Mutations in an antibody Fv against small nuclear ribonucleoprotein G

The target was small nuclear ribonucleoprotein G from Amniota: MSKAHPPELKKFMDKKLSLKLNGGRHVQGILRGFDPFMNFVIDECVEMATSGQQNNIGMVVIRGNSIIILEALELV

The starting Fv, with heavy (HC) and light (LC) chains each numbered sequentially, was: VH: QVQLVQSGAEVKKPGASVKVSCKAFGYTFTTFPIHWVRQAPGQGLEWVGWIMPKIGFTNYAQKFQGRVTMTRDTSISTAYMELSRLRSDDTAVYYCARLQDPDEGGPAFKYWGQGTMVTVSS VL: DIQMTQSPSSVSASVGDRVTIACRASQSLYSYYNWYQQRPGKAPQLLIYAASSLQSGVPSRFSGSGSGTDFTLTINSLQPEDFATYYCQQMGYDLNTFGGGTKLEIK

Computed backbone of the complex, before any changes:
Amino acid sequence: MSKAHPPELKKFMDKKLSLKLNGGRHVQGILRGFDPFMNFVIDECVEMATSGQQNNIGMVVIRGNSIIILEALELV
Amino acid sequence: QVQLVQSGAEVKKPGASVKVSCKAFGYTFTTFPIHWVRQAPGQGLEWVGWIMPKIGFTNYAQKFQGRVTMTRDTSISTAYMELSRLRSDDTAVYYCARLQDPDEGGPAFKYWGQGTMVTVSS
Amino acid sequence: DIQMTQSPSSVSASVGDRVTIACRASQSLYSYYNWYQQRPGKAPQLLIYAASSLQSGVPSRFSGSGSGTDFTLTINSLQPEDFATYYCQQMGYDLNTFGGGTKLEIK
């Protein structure tokens, strides 16, 4: 299979993302920033419950270490 | 105690690549980014980029975009910086560095490797 | 582009003198400002973080101050071990810029 480039975080700024977090939690939102300690500011954050229910959370800070999978939901 | 130990000096010809390693001790490797900073002889400090070891995210200074690749092996708590298409002005000491803990205050490079001299000459 | 202008580039001083080193950032944007000391042949060492906070173990003769875009490092009563090169740094999430350095030499 082809080699994947290491993901470059600045390409995801202001993009709508899907984030799979520790403990099976799943959120979507817009990456607005990150700090030197790898805290991510996610705007318009929505938690995707396994039931299909979507819980609006607003603007949140997510620790980078809690992210298992990060995917862009729009063109990067 | 947190400690960063780097690979030994390298001598390379123009056009080659170099891969410098930085092995971390005394903390959970995946919890902090590893930064790379270089210093040409008699010159100041120049930030190259960072890698976040858990999922491999990187952030490179614009000057190095397209020539630097940062990777890691979490099983041996080691970060790598590879610089390709070397030129004589890439001759420098390359340091890895880690931030202080968040509860110690704001972000600053508290921990540094000993440095790796990379010499590029024909 | 973000730049850190550090002055002077060198200073010659005697033991016991007071020395002040200045840095100016071209922009003041959600950033952290740090100071480092580097002895010849050694890695830099953190002195001051968050503009004015002393790193643990750093002697109290070192102090940092400033706000906005203008920052200073002051060394009161210079000691022989203080002859080194000093760097300021502006750090943010997509921003890591060092000043050009100030070499502090014995007179």

All structures and outcomes here were predicted by a model, and none was tested experimentally.

1. The first step made HC Asn59Glu, HC Pro107Val and LC Tyr93Asn in the starting design, which had no reliable placement on the target. Under these mutations, the predicted interface became weaker. The variant could not be placed either, so contacts offered no explanation. The starting design remained the template, the best design so far.

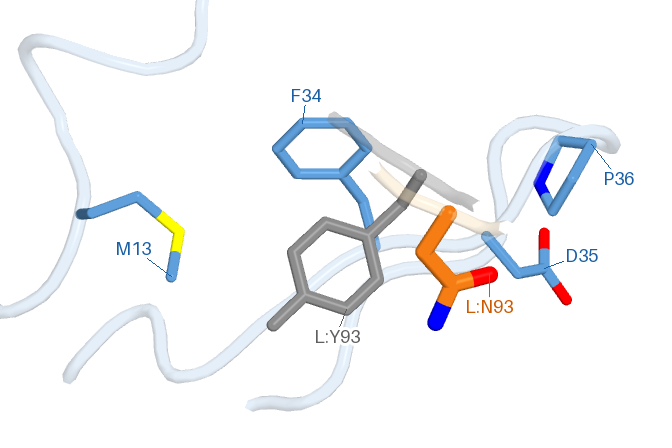
LC Tyr93Asn with target Met13, Phe34, Asp35 and Pro36, showing the old side chain in gray, the new in orange and the target's residues in blue. Throughout, dashed lines are the polar contacts of just the one model drawn; the discussion ignores those that don't recur across predictions.

2. HC Ile55Met, Gly105Tyr and Pro107Leu changed the second and third heavy-chain loops, CDR-H2 and CDR-H3, whose contacts were still undefined. The mutations compromised predicted affinity. The binding geometry stayed uncertain, leaving the cause unknown, and the template was kept.

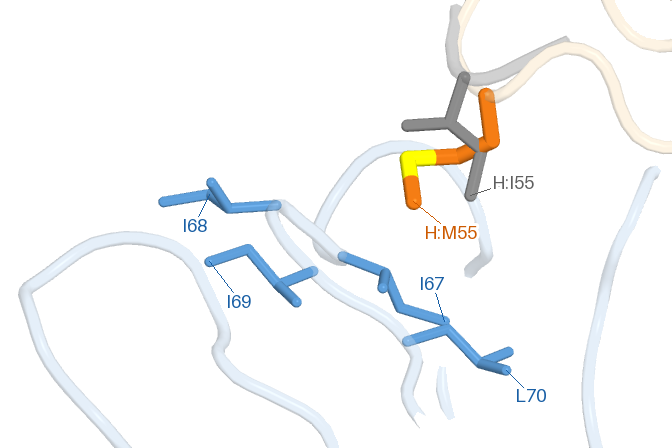
HC Ile55Met with target Ile67, Ile68, Ile69 and Leu70.

3. HC Lys54Asn and Phe57Met replaced two CDR-H2 residues, again without established contacts. Following these mutations, the modelled complex was far more stable, and this design became the template. HC Asn54 hydrogen-bonded to the backbone of target Gly64 and Ile67, while HC Met57 lay against target Pro7, Glu8, Leu9, Phe12 and Leu70. A short amide plausibly suited the exposed backbone, and a flexible nonpolar chain the largely hydrophobic patch, though neither was tried alone.

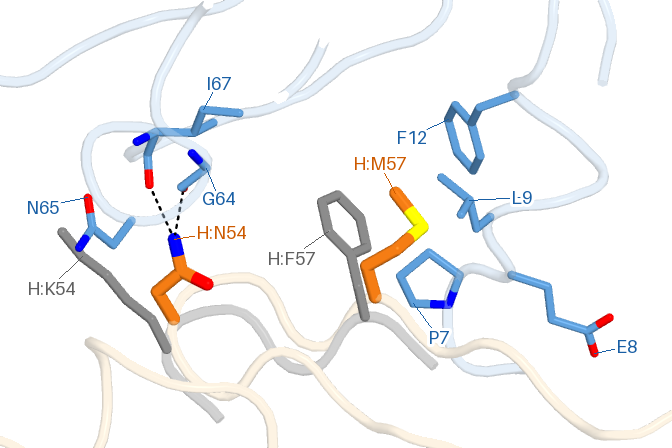
HC Phe57Met and Lys54Asn with target Pro7, Glu8, Leu9, Phe12, Gly64, Asn65 and Ile67.

4. HC Pro102Gln and Gly105Arg altered CDR-H3, where the proline rested on target Phe37 and the glycine grazed it. Per the model, the pair lowered affinity. HC Gln102 kept the Phe37 contact and added a hydrogen bond to target Arg63, whereas HC Arg105 found no lasting partner. Replacing a flexible glycine with a bulky charged residue may have outweighed the new bond.

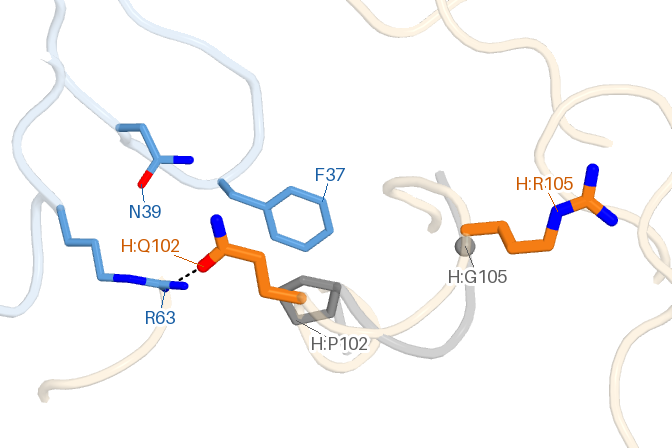
HC Pro102Gln and Gly105Arg with target Phe37, Asn39 and Arg63.

5. HC Met57Phe came with LC Ser53Asn and Tyr93Gly. The methionine had covered the patch around target Leu9, the CDR-L2 serine had no consistent contact, and the CDR-L3 tyrosine had leaned on target Phe34. Under these mutations, the predicted interface became much weaker. The Fv lost its defined placement, which fitted a preference for methionine at HC 57, although the LC changes could have contributed.

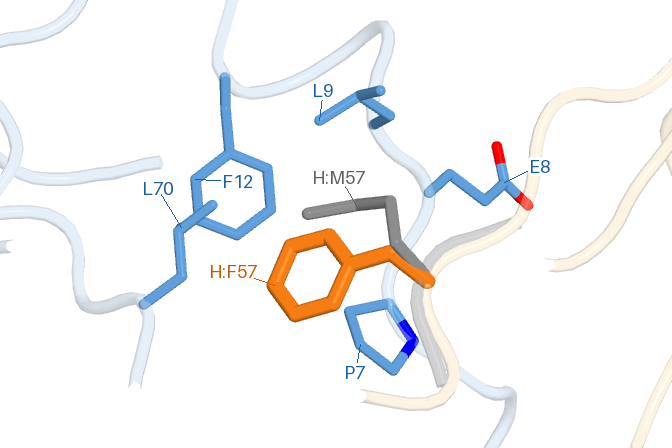
HC Met57Phe with target Pro7, Glu8, Leu9, Phe12 and Leu70.

6. HC Asn54Ala and Met57Leu replaced the amide bonded to target Gly64 and Ile67 and the methionine on the Leu9 patch. The mutations reduced computed affinity. HC Ala54 only brushed target Ile67, and HC Leu57 kept most of the patch but exchanged target Leu70 for Phe40. The lost hydrogen bonds were a likely cost, perhaps compounded by leucine's branched shape.

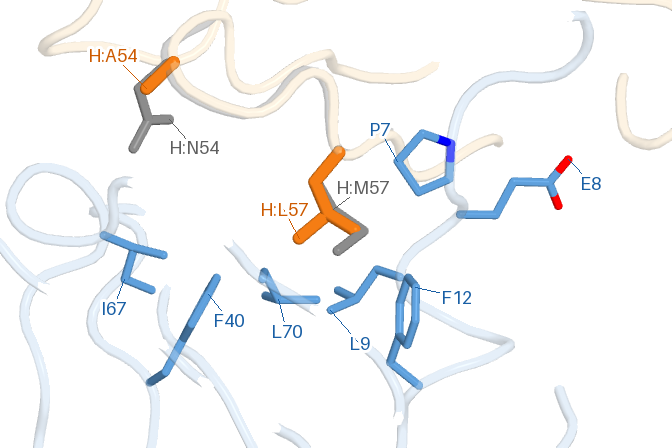
HC Met57Leu and Asn54Ala with target Pro7, Glu8, Leu9, Phe12, Phe40, Ile67 and Leu70.

7. HC Ile55Met and Gly105Ala changed an isoleucine packed against target Ile67 and the glycine at the edge of target Phe37. Following this step, the modelled complex was far less stable. No dependable arrangement remained to inspect. Isoleucine's compact shape or glycine's backbone freedom may have helped position the loops.

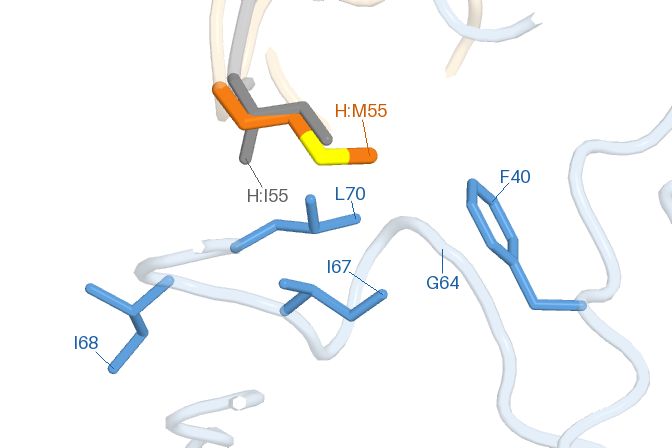
HC Ile55Met with target Phe40, Gly64, Ile67, Ile68 and Leu70.

8. HC Met57Phe, HC Pro102Gly and LC Tyr93Gly replaced residues touching the target's Leu9 patch, Phe37 and Phe34, respectively. Per the model, they lowered affinity sharply. HC Phe57 still reached the patch, apart from target Glu8, but HC Gly102 merely skimmed target Phe37, as LC Gly93 did Phe34 through Pro36. Thinner packing on Phe37 and a poorer fit of the rigid ring were plausible causes.

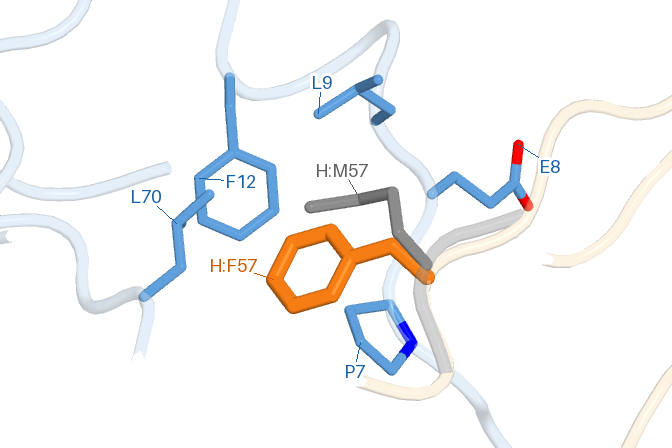
HC Met57Phe beside target Pro7, Glu8, Leu9, Phe12 and Leu70.

9. The next step combined HC Trp50Tyr, Gly56Ala and Gln100Met. The tryptophan had pressed against target Leu9 and Phe34, the glycine had lightly touched Pro6 and Pro7, and the glutamine had grazed Phe37. Under these mutations, the computed interface became much weaker. The Fv could no longer be placed with confidence. Losing tryptophan's broad nonpolar face was one possible reason, inseparable from the other changes.

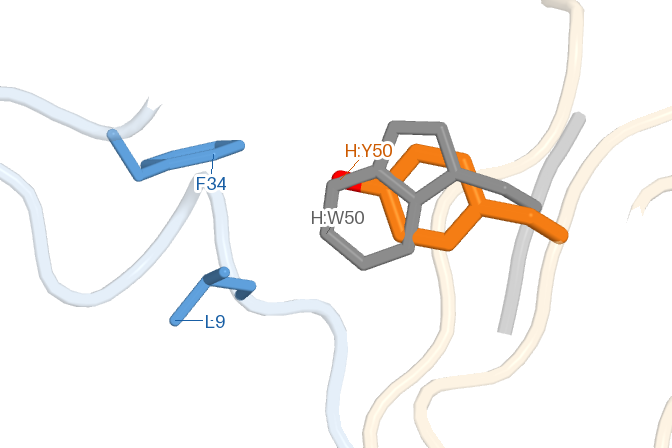
HC Trp50Tyr with target Leu9 and Phe34.

10. HC Pro33Ala and Asn54Gly replaced a CDR-H1 proline resting on target Met38 and the asparagine bonded to the target backbone. The mutations compromised predicted affinity. HC Ala33 still met Met38, but HC Gly54 made no persistent contact. As in step 6, the missing hydrogen bonds seemed the likeliest cause.

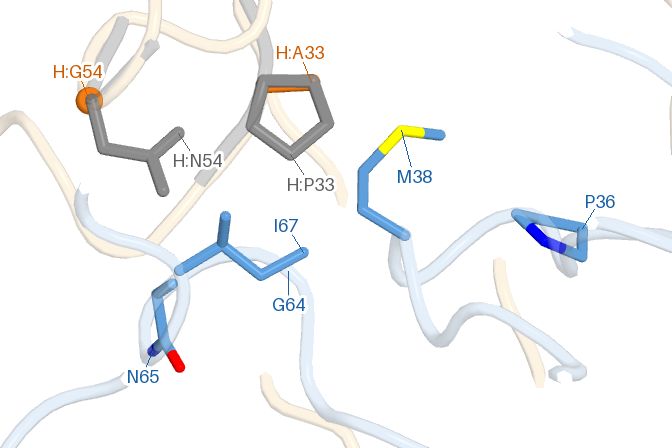
HC Asn54Gly and Pro33Ala with target Pro36, Met38, Gly64, Asn65 and Ile67.

11. HC Pro33Glu, Met57Phe and Pro102Gly altered all three heavy-chain loops at their contacts with target Met38, the Leu9 patch and Phe37. Following these mutations, the predicted complex was far less stable. Its geometry was too uncertain to assign contacts. A charge beside nonpolar Met38 may have been costly, but the other two mutations had also featured in the large loss at step 8.

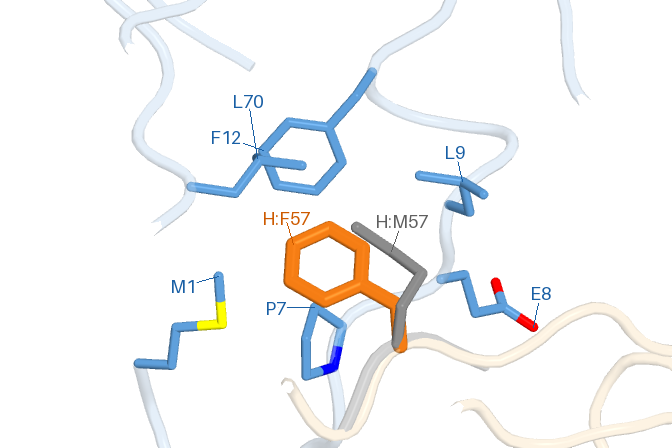
HC Met57Phe with target Met1, Pro7, Glu8, Leu9, Phe12 and Leu70.

12. HC Pro102Leu and LC Tyr93Phe changed the residues lying against target Phe37 and Phe34. Per the model, the pair lowered affinity. Both contacts survived and LC Phe93 also reached target Asp35, but HC Leu99 lost its packing against target Pro36. Replacing the proline may have shifted CDR-H3 enough to disturb this nearby residue.

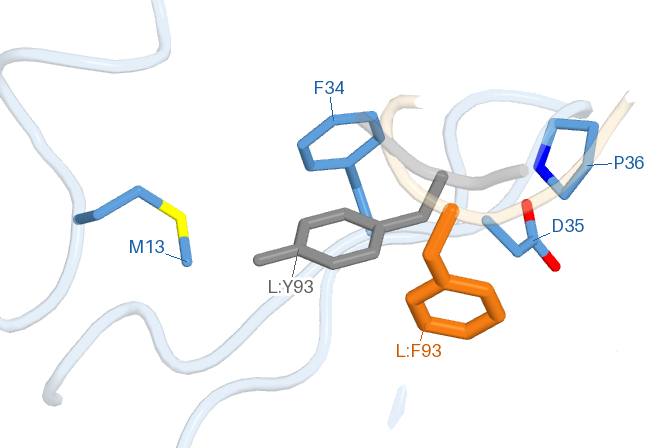
LC Tyr93Phe with target Met13, Phe34, Asp35 and Pro36.

13. HC Gly56Val, HC Pro102Thr and LC Tyr93Phe replaced the glycine near target Pro6 and Pro7, the proline on Phe37 and the tyrosine on Phe34. Under these mutations, the predicted interface became far weaker. No trustworthy binding mode emerged. Together with step 9, this suggested, without isolating it, that CDR-H2 tolerated a side chain at position 56 poorly.

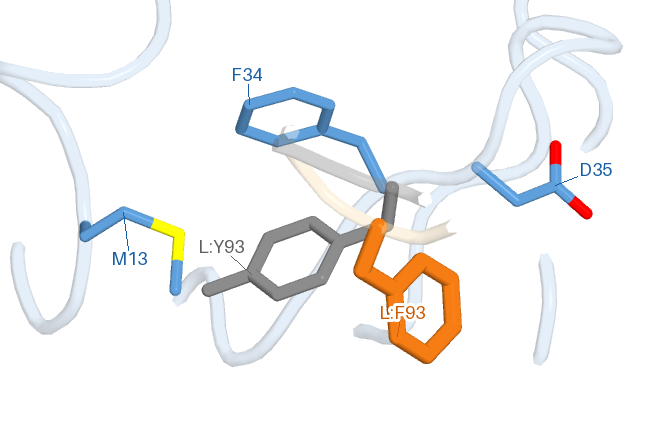
LC Tyr93Phe with target Met13, Phe34 and Asp35.

14. HC Pro102Ala and LC Asp94Leu changed the proline on target Phe37 and a CDR-L3 aspartate in faint contact with target Lys10 and Phe34. The mutations reduced modelled affinity. HC Ala102 retained Phe37, LC Leu94 met target Leu9, and HC Met52 gained target Phe34. However, HC Met57 lost target Glu8 and HC Thr69 lost target Pro6, so the new packing may have come at the expense of the fit along the target's N-terminal segment.

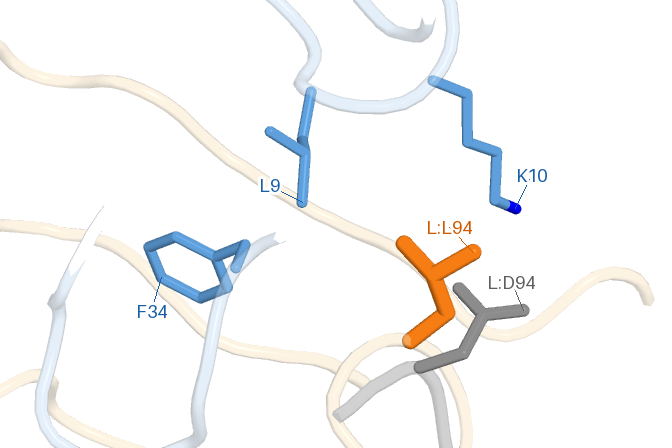
LC Asp94Leu with target Leu9, Lys10 and Phe34.

15. HC Thr31Glu and LC Gly92Asp put acids where the threonine had brushed target Met38 and Asn65, and the glycine target Pro36. Following this step, the computed complex was much less stable. HC Glu31 only grazed Asn65, and LC Asp92 only grazed Pro36. These small contact changes did not explain the loss, though partly shielding unpaired charges from water could have been costly.

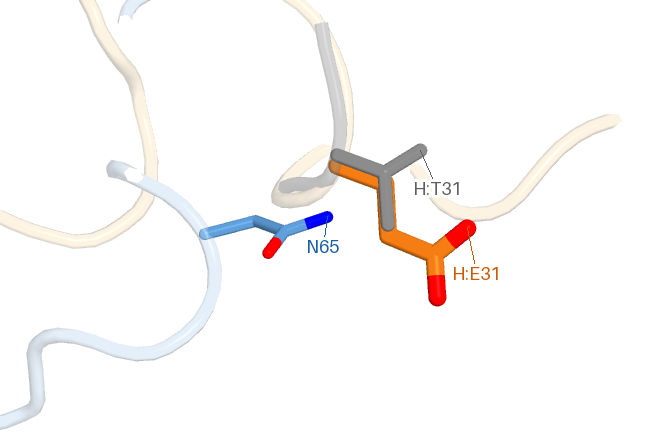
HC Thr31Glu with target Asn65.

16. HC Thr31Ser, HC Pro102Glu and LC Tyr93Gly replaced the threonine near target Met38 and Asn65, the proline on Phe37 and the tyrosine on Phe34. Per the model, they boosted affinity greatly, and this design became the template. HC Glu102 kept the Phe37 contact, hydrogen-bonded to target Asn39 and formed a salt bridge with target Arg63, while the backbone of HC Ser31 bonded to Asn65. LC Gly93 only skimmed target Phe34 through Pro36, HC Trp50 lost Phe34, and HC Met57 and Tyr60 lost target Glu8. The new polar bonds probably outweighed these losses and the glutamate's closeness to negatively charged target Asp35, although no mutation was isolated.

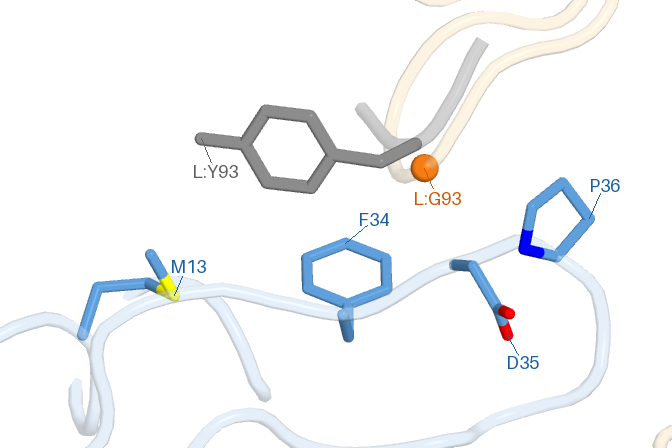
LC Tyr93Gly with target Met13, Phe34, Asp35 and Pro36.

17. HC Met57Ile and Glu102Asn replaced the methionine on target Pro7, Leu9, Phe12 and Leu70 and the glutamate engaging target Phe37, Asn39 and Arg63. Under these mutations, the predicted interface became much weaker. HC Asn102 kept only Phe37, HC Ile57 traded Leu70 for target Glu8, and HC Asn59 lost its hydrogen bond to target Lys10. HC Trp50 and Tyr60 regained target Phe34 and Glu8, respectively, which apparently could not offset the lost polar bonds and isoleucine's shorter reach.

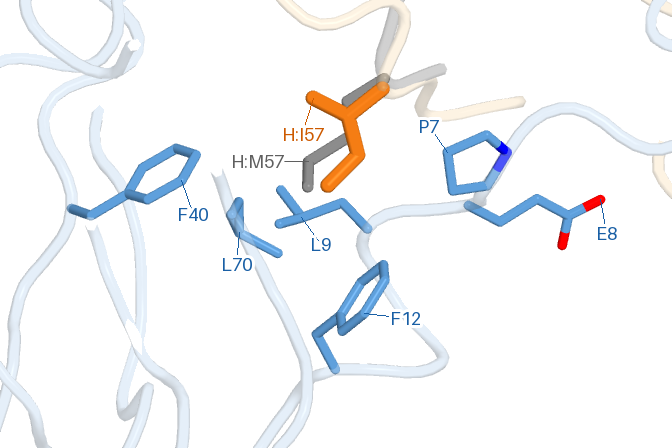
HC Met57Ile with target Pro7, Glu8, Leu9, Phe12, Phe40 and Leu70.

The best design came from step 16 and carried HC Thr31Ser, Lys54Asn, Phe57Met and Pro102Glu with LC Tyr93Gly. It was predicted to bind far better than the start, with moderate confidence in its interface.

Its sequence was: VH: QVQLVQSGAEVKKPGASVKVSCKAFGYTFTSFPIHWVRQAPGQGLEWVGWIMPNIGMTNYAQKFQGRVTMTRDTSISTAYMELSRLRSDDTAVYYCARLQDEDEGGPAFKYWGQGTMVTVSS VL: DIQMTQSPSSVSASVGDRVTIACRASQSLYSYYNWYQQRPGKAPQLLIYAASSLQSGVPSRFSGSGSGTDFTLTINSLQPEDFATYYCQQMGGDLNTFGGGTKLEIK

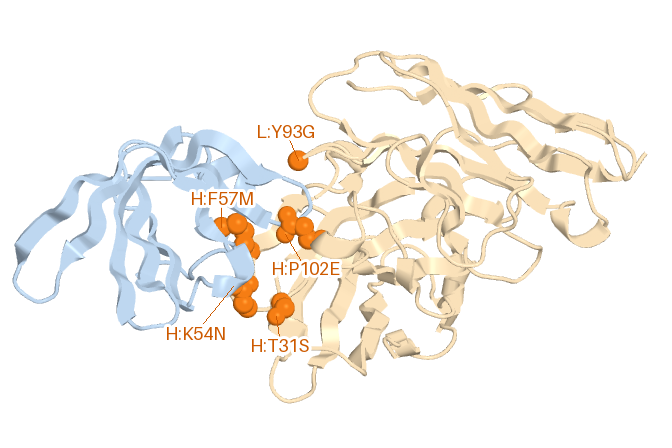
The whole final complex, with the target pale blue, the binder pale orange and side chains that differ from the start as orange spheres.

The predictions favored an interface carried mainly by the heavy chain. In CDR-H2, that meant flexible, unbranched HC Met57 spanning target Pro7, Leu9, Phe12 and Leu70, and the small amide of HC Asn54 bonding to the backbone of target Gly64 and Ile67. Hydrophobic HC Trp50, Met52 and Ile55 extended the packing, while HC Thr58, Asn59, Tyr60 and Gln65 hydrogen-bonded along target Pro7 to Lys10. Around target Pro36 to Met38, the favored design used nonpolar HC Pro33, Leu99 and Pro107 and LC Met91, with an acid at HC 102 long enough to reach target Asn39 and Arg63. Small residues at HC 31 and LC 93 accompanied that gain, though LC Gly93 also appeared in much poorer designs.

The predictions disfavored aromatic or branched replacements for HC Met57, removal of the HC Asn54 amide, side chains at HC Gly56 or Gly105, and acids at HC 31, HC 33 or LC 92. Each preference was inferred from mutations made in combination.